# Designing a minibinder against a Bradyrhizobium glycosyltransferase 61 domain

The target is a glycosyltransferase 61 catalytic domain-containing protein from Bradyrhizobium, and the binder is a 74-residue miniprotein.

Target sequence: MAMELLAQQRGLLPLSFEGKPWMHEAGYRELMELPGLPVSYARIERLWVIDDLGLNSSWISRFKELRARVRGKTNAGGPSRVFLARGLTGAARELLNAPAIVELLAARGFTVVAPESLSPRAIAQSLASAKIVVSVEGSALNHAQFALPENAGVLVIQPPNQFNAFHKILFDLNGIRFGYVVAEPALSGFTVNPERLLRTLDLIEAELSNST

Starting design: MIIKVPKPDASDIKLMLKVRRILEKVLGPDGLHKVGVAVVQADISILLDPDVSEEELEELIRRLEENGIEYRFE

Predicted starting complex, target first:
Amino acid sequence: MAMELLAQQRGLLPLSFEGKPWMHEAGYRELMELPGLPVSYARIERLWVIDDLGLNSSWISRFKELRARVRGKTNAGGPSRVFLARGLTGAARELLNAPAIVELLAARGFTVVAPESLSPRAIAQSLASAKIVVSVEGSALNHAQFALPENAGVLVIQPPNQFNAFHKILFDLNGIRFGYVVAEPALSGFTVNPERLLRTLDLIEAELSNST
Amino acid sequence: MIIKVPKPDASDIKLMLKVRRILEKVLGPDGLHKVGVAVVQADISILLDPDVSEEELEELIRRLEENGIEYRFE
Repeated sequence: MAMELLAQQRGLLPLSFEGKPWMHEAGYRELMELPGLPVSYARIERLWVIDDLGLNSSWISRFKELRARVRGKTNAGGPSRVFLARGLTGAARELLNAPAIVELLAARGFTVVAPESLSPRAIAQSLASAKIVVSVEGSALNHAQFALPENAGVLVIQPPNQFNAFHKILFDLNGIRFGYVVAEPALSGFTVNPERLLRTLDLIEAELSNST
Repeated sequence: MIIKVPKPDASDIKLMLKVRRILEKVLGPDGLHKVGVAVVQADISILLDPDVSEEELEELIRRLEENGIEYRFE
């Protein structure tokens, strides 16, 4: 996305690596005003664009411009507490106790947002007023990168033996607080301790409540 | 138990990564599920599970001190 914005600003033809669009590509192109060739969302977030270019001021400016384009197409009135659910497909080794976690979070006023069932505009609208997001580490966090207001908070459930500092780096650019818990390995996936999740959430939310 | 690591400035990514590496060394890959971490405005708060042993806690403190990382209990 950021490199494609640069190509657009220079009148260059951006290249597509794949003929198959990812499920949200068209909707994000509309929100970001990038109607040319599809650039894989994974490519921009993945490693090449960020690792190769670093987080230089030009790249940061383009990221913030794309974010402003997405947020500018949202309205107030969305939920303040969001759990970003993964879809039901392809994730055999995932958060095995997700139903219990969702139930506990719902009791605390969280709205479940399932990106696979929504357009990018609807996802952005669901996140644009959020003060706090809980999500398993993964590409779904990229929706929060573009849609969360400044000074919000994110609590990441990290799969065992995986750490991704990239989301923290991007959240910092917009003053978004970051926390994590590490999941415990299980036979066919991983689980998270509900008490540790909720107590870590409380630490993040206490900071947010003290900010008017 | 909560250990709070004060942040000396607005940039906390390097401090968070240092703390994360120390936690990995102390708890190992199979013990990291014993902690929760919140990076808030004033500090990095480390929530320790009761299952963190006294020996693990002592090693954590030793490594924080070796790295010049201030901390307090809450």

The site centres on an exposed target strand running from R177 to V182. On one side lie F163, in a loop, and the helical residues K168, I169 and D172. On the other is a helix presenting R196, R199, T200, L203, I204 and E207.

In the starting design, the binder's second strand pairs with the target strand, with backbone hydrogen bonds from V37 to Y180 and from V39 to F178. The binder's first helix covers the F163 side, while its third strand and the following loop face the arginines of the target helix.

All structures and outcomes here are computed, from predicted complexes evaluated at their interface, and none is measured. Each round makes substitutions in the current lead, the best design so far, and is compared with it.

## Round 1: D49A

With D49A, in the loop after the binder's third strand, predicted affinity is higher. The aspartate forms a salt bridge with the target's R196, whereas the alanine simply rests against that arginine.

Giving up a salt bridge can seem surprising, but an exposed ion pair often gains little, because both charges must shed water to meet. A small nonpolar contact may be the better bargain here. A49 is carried forward.

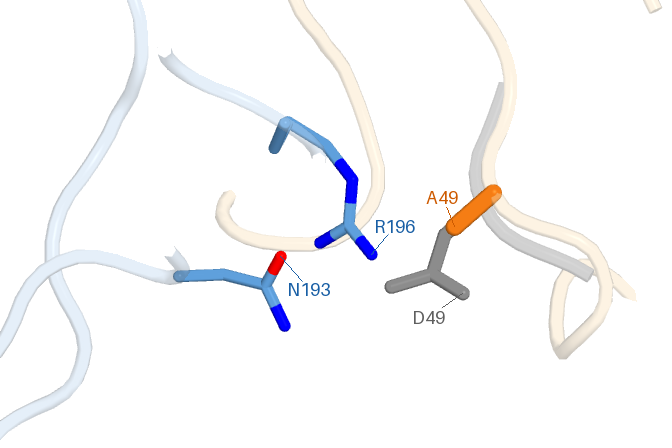
D49A beside target N193 and R196, with the old side chain in gray, the new one in orange and target residues in blue. In every panel, a dashed line is a polar contact in that particular model; the text goes by what most predictions agree on, which may be fewer bonds.

## Round 2: Q41R and A49E

The binder loop substitutions Q41R and A49E together give lower predicted affinity. Q41 only grazes the target's R177 and E207. Arginine adds a backbone hydrogen bond to E207 but brings a positive charge near R177. E49 lies against R196 and forms salt bridges with it and R199.

Either substitution could be responsible, although the result agrees with round 1 in suggesting that an acid at position 49 earns little. The current lead stands.

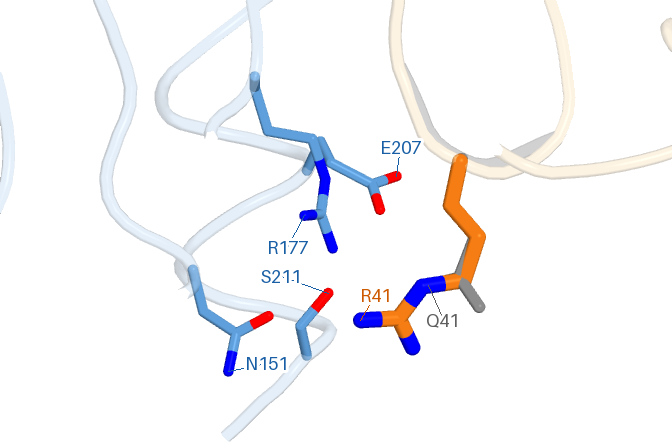
Q41R with target N151, R177, E207 and S211.

## Round 3: Q41T and L47D

Predicted affinity is higher when Q41T, in the binder loop, is combined with L47D, in the third strand. T41 has just a faint contact with the target's E207. L47 lies against R199, and aspartate keeps that contact while forming salt bridges with R196 and R199. Elsewhere, binder S45 comes against L203, and binder H33 loses its backbone hydrogen bond to R196.

Position 47 may place a carboxylate between the arginines better than position 49 does, though the threonine's share cannot be separated out. Both substitutions join the current lead.

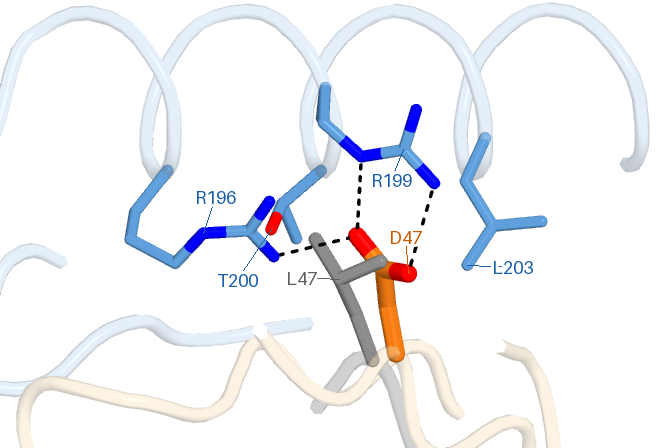
L47D with target R196, R199, T200 and L203.

## Round 4: V37L and V39T

V37L and V39T, both in the binder's pairing strand, make predicted affinity much lower. L37 keeps the valine's backbone bond and side-chain contact with the target's Y180. T39 keeps the contacts with K168 and F178 and adds a hydrogen bond to the F178 backbone. Binder R20 and T41 gain hydrogen bonds to Y180 and R177, respectively, and A38 moves from L203 to I204.

The contacts do not explain so large a loss. Possibly leucine suits the strand less well than the beta-branched valine, or the threonine hydroxyl is costly to bury. Neither is kept.

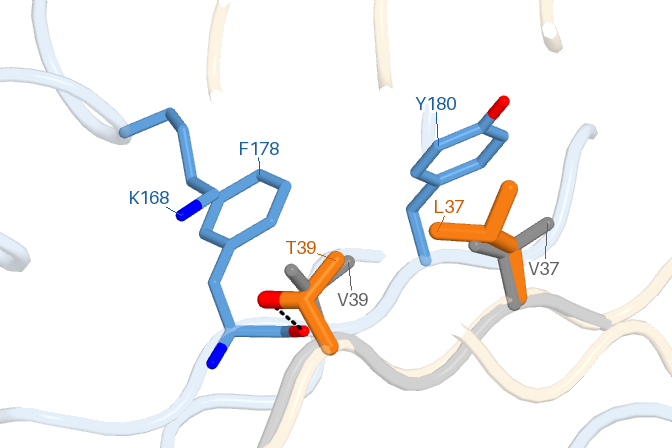
V39T and V37L with target K168, F178 and Y180.

## Round 5: R20Y and V40L

R20Y in the binder's first helix, together with V40L just after the pairing strand, leads to higher predicted affinity. Like the arginine, Y20 lies against the target's F163 and Y180. Like the valine, L40 lies against E207. Binder M16 now reaches Y180 as well.

The partners hardly change, so the gain may lie in the quality of the fit. Tyrosine offers an uncharged ring to an aromatic patch, and leucine can reach further along the nonpolar stem of a glutamate. Neither can be credited alone, and both are carried forward.

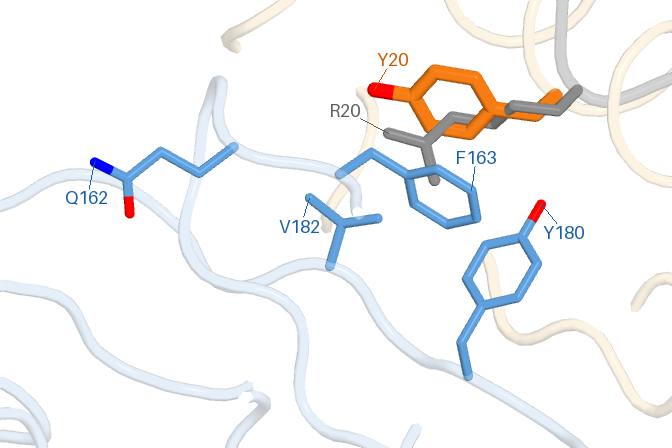
R20Y with target Q162, F163, Y180 and V182.

## Round 6: A38R and L48R

Placing A38R in the binder's pairing strand and L48R in its third strand results in far lower predicted affinity. In the current lead, A38 sits against the target's L203 and L48 only brushes R196. The variant cannot be placed reliably on the target, so its contacts are unknown.

A long, charged side chain probably fits poorly beside L203, and R48 also adds positive charge near the target's arginines. The pair is dropped.

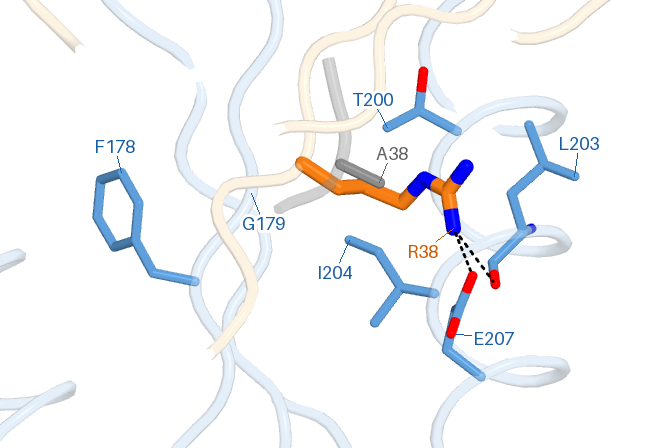
A38R with target F178, G179, T200, L203, I204 and E207.

## Round 7: A38H

For A38H alone, in the pairing strand, predicted affinity is much lower. Histidine touches the target's I204 as well as L203, and binder D47 also meets L203. However, M16 loses Y180, and T41 loses the backbone hydrogen bond to E207 that it makes in the current lead.

This single substitution isolates position 38. The ring seems too large or too polar for the space between the target's strand and helix, and may disturb contacts on both sides. Alanine stays.

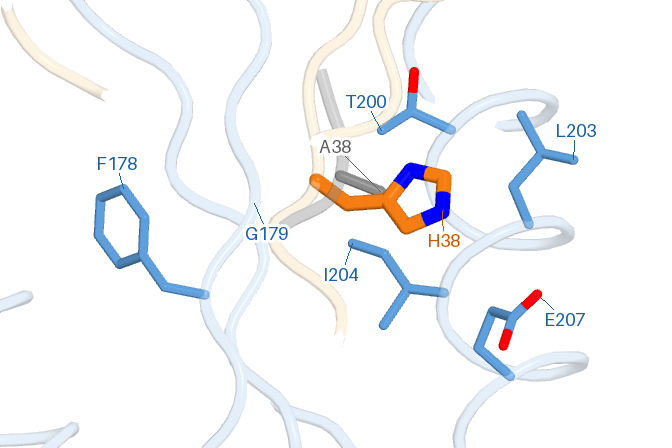
A38H with target F178, G179, T200, L203, I204 and E207.

## Round 8: I2M and V37M

Predicted affinity is lower with I2M in the binder's first strand and V37M in its second. I2 is barely within reach of the target's R199 and L203, while M2 settles against L203. M37 preserves the backbone bond and side-chain contact with Y180, but M16 loses its contact with that ring.

As in round 4, a longer side chain at position 37 accompanies a loss, which hints that compact valine fits best. The current lead is unchanged.

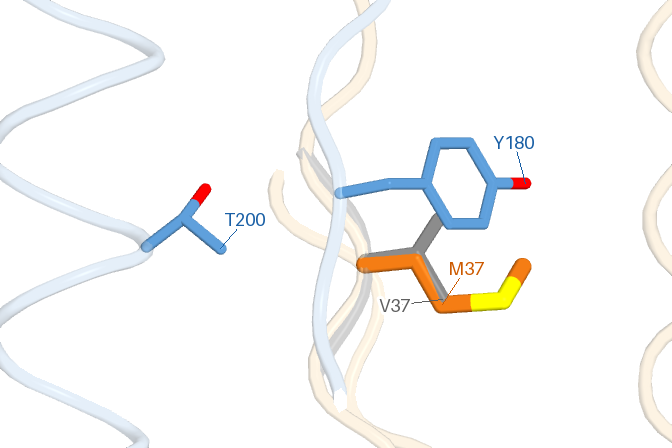
V37M with target Y180 and T200.

## Round 9: A38S and L48E

The binder strand substitutions A38S and L48E leave predicted affinity far lower. Serine gives up alanine's firm contact with the target's L203 and only skims F178, G179, T200, L203 and I204. E48 finds no lasting partner, where leucine brushes R196. Binder V39 gains side-chain contact with F178, and T41 a hydrogen bond to R177.

Serine is small, so position 38 may need a nonpolar residue as well as a short one. Losing L48 could also weaken the binder's own fold, here and in round 6. Both substitutions are discarded.

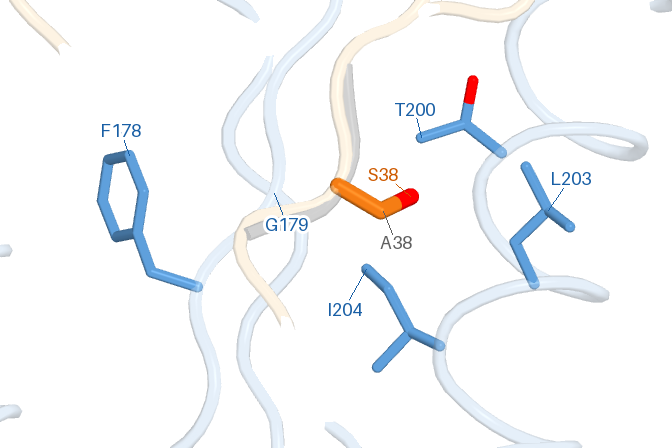
A38S with target F178, G179, T200, L203 and I204.

## Round 10: V35Y and A49M

With V35Y early in the pairing strand and A49M in the binder loop, predicted affinity is much lower. V35 lightly touches the target's V181, V182 and R196, but tyrosine holds no consistent contact. M49 reaches R199 in addition to R196.

The whole binder also sits differently. Its K4 gains a salt bridge with E207, while M16 leaves Y180, and D12 moves away from both its salt-bridge partner K168 and the similarly charged D172. Added bulk at either position may displace the first helix from its site. The current lead is retained.

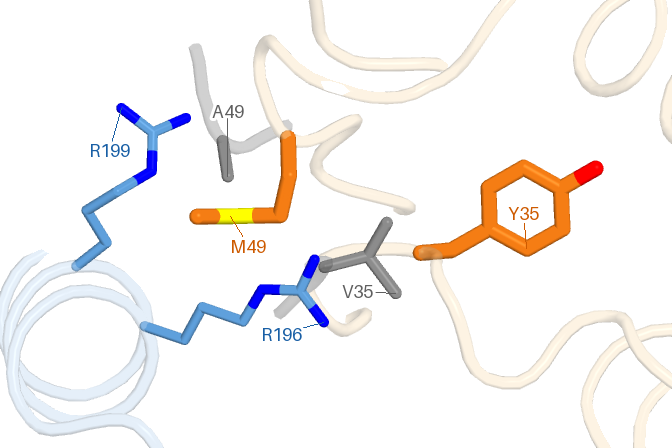
A49M and V35Y with target R196 and R199.

## Round 11: D12N and L40Y

Combining D12N in the binder's first helix with the loop substitution L40Y gives lower predicted affinity. Asparagine escapes the repulsion from the target's D172 but loses the salt bridge to K168, and binder K7 now lies near that lysine. Y40 contacts L203 and E207 and hydrogen bonds to the L203 backbone. V39 gains side-chain contact with F178, but T41 loses its hydrogen bonding to E207.

The new contacts apparently do not repay the polar ones lost. D12 and L40 remain.

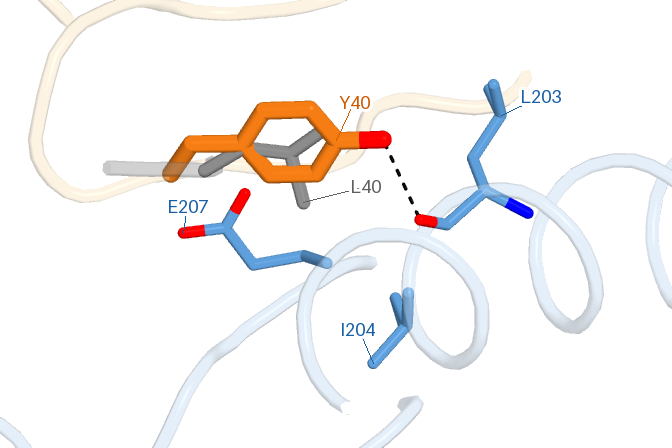
L40Y with target L203, I204 and E207.

## Round 12: D30N and V39P

Predicted affinity is far lower after D30N in the binder's second helix and V39P in the pairing strand. Position 30 only grazes the target's P185 with either residue. P39 lies against F178 and G179, but the valine's contact with K168 and its backbone bond to F178 are gone.

Proline has no backbone NH to donate and distorts strands, so broken pairing is the likely cause. The variant is set aside.

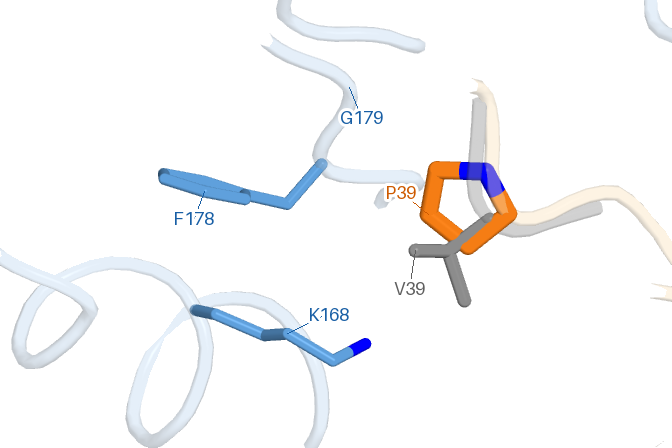
V39P with target K168, F178 and G179, the old binder laid onto the new pose.

## Round 13: V39L and P50W

V39L in the pairing strand and P50W in the binder loop bring much lower predicted affinity. L39 retains the contact with the target's K168 and the backbone bond to F178, and adds side-chain contact with F178. P50 is marginally in touch with R196, while tryptophan finds no stable partner.

These contacts leave the loss unexplained. Leucine may fit the strand less well, or the loop may depend on proline's rigidity. Neither is carried forward.

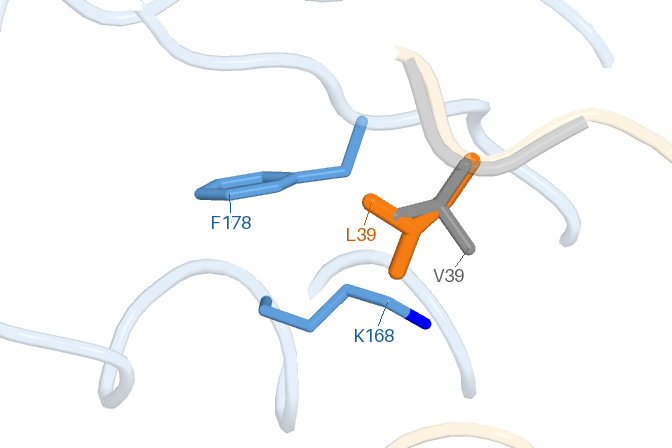
V39L with target K168 and F178.

## Round 14: L23F and V37P

When L23F in the binder's first helix accompanies V37P in the pairing strand, predicted affinity is far lower. In the current lead, L23 brushes the target's Y180, and V37 both lies against it and bonds to its backbone. The prediction yields no trustworthy arrangement for the variant.

Proline probably disrupts the strand pairing, as in round 12, though crowding by F23 may contribute. The current lead holds.

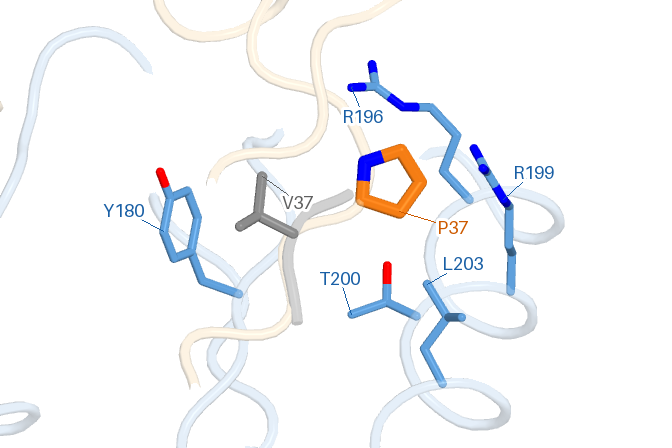
V37P with target Y180, R196, R199, T200 and L203.

## Round 15: G36W and A49W

G36W in the pairing strand and A49W in the binder loop produce much lower predicted affinity. G36 sits close to the target's Y180, V181, R196 and T200, touching each only lightly, and A49 rests on R196. With the tryptophans, the binder's position becomes too uncertain to read contacts.

A glycine with so many neighbours may mark a place with no room for a side chain, although W49 could also interfere. Both are rejected.

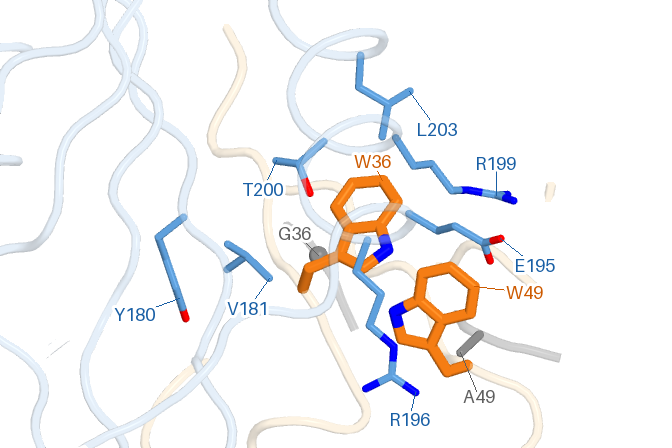
G36W and A49W with target Y180, V181, E195, R196, R199, T200 and L203.

## Round 16: K34R and T41K

With K34R in the binder's second helix and T41K in the loop, predicted affinity is about the same. Either residue at position 34 only grazes the target's R196. K41 keeps the backbone hydrogen bond to E207 and trades the threonine's other hydrogen bonding for contact along R177 and E207, with its charge near R177.

These effects may cancel. The result also cautions against blaming round 2 simply on a positive charge at position 41. The current lead stays.

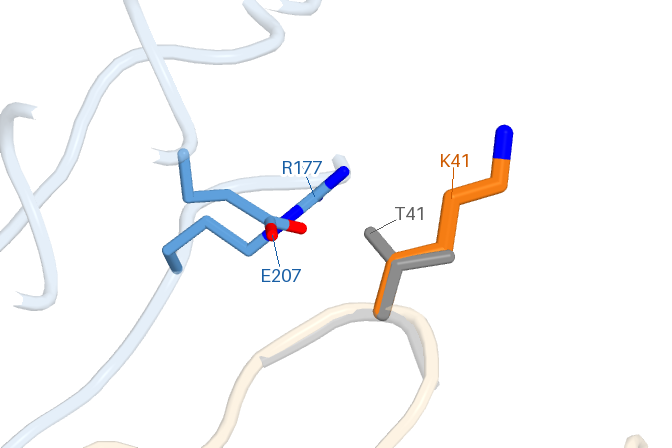
T41K with target R177 and E207.

## The resulting design

The best design overall comes from round 5 and carries R20Y, V40L, Q41T, L47D and D49A. Its predicted affinity is far higher than that of the starting design, and its interface is modelled with confidence.

Final sequence: MIIKVPKPDASDIKLMLKVYRILEKVLGPDGLHKVGVAVLTADISIDLAPDVSEEELEELIRRLEENGIEYRFE

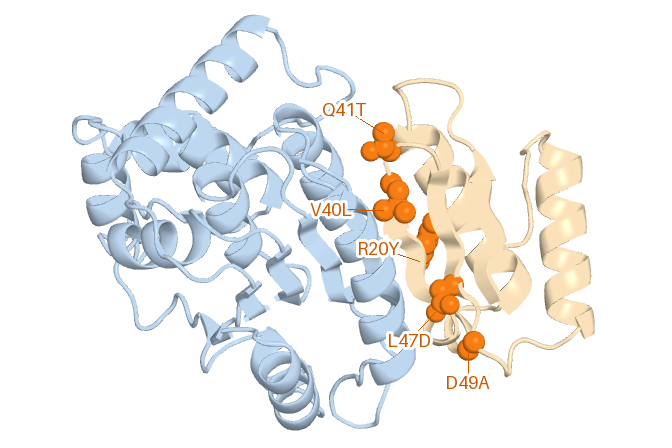
The final complex, with the target in pale blue, the binder in pale orange and side chains that differ from the start as orange spheres.

## What this target wants from a binder

The predictions favor an intact strand pairing, with binder V37 and V39 bonded to the backbone of the target's Y180 and F178. Valine is preferred at both positions, though its replacements always come with a second substitution. Between them, position 38 calls for a small nonpolar side chain against L203, and glycine looks safest at position 36.

On one flank, the favored designs cover the target's F163 and Y180 with binder M16 and Y20, set I13 against K168 and I169, and pair D12 with K168. Binder L32 and H33 add contacts with V182 and E184. On the other flank, they place an acid at position 47 between the target's R196 and R199, alanine at 49 against R196, and leucine at 40 against E207. Position 41 also meets E207 and appears to accept threonine or lysine.

The predictions argue against proline in the pairing strand, bulky or polar residues at position 38, and acids or large side chains at position 49. At this site, an added contact is often no gain in predicted affinity, and a close fit along the paired strands appears to matter more.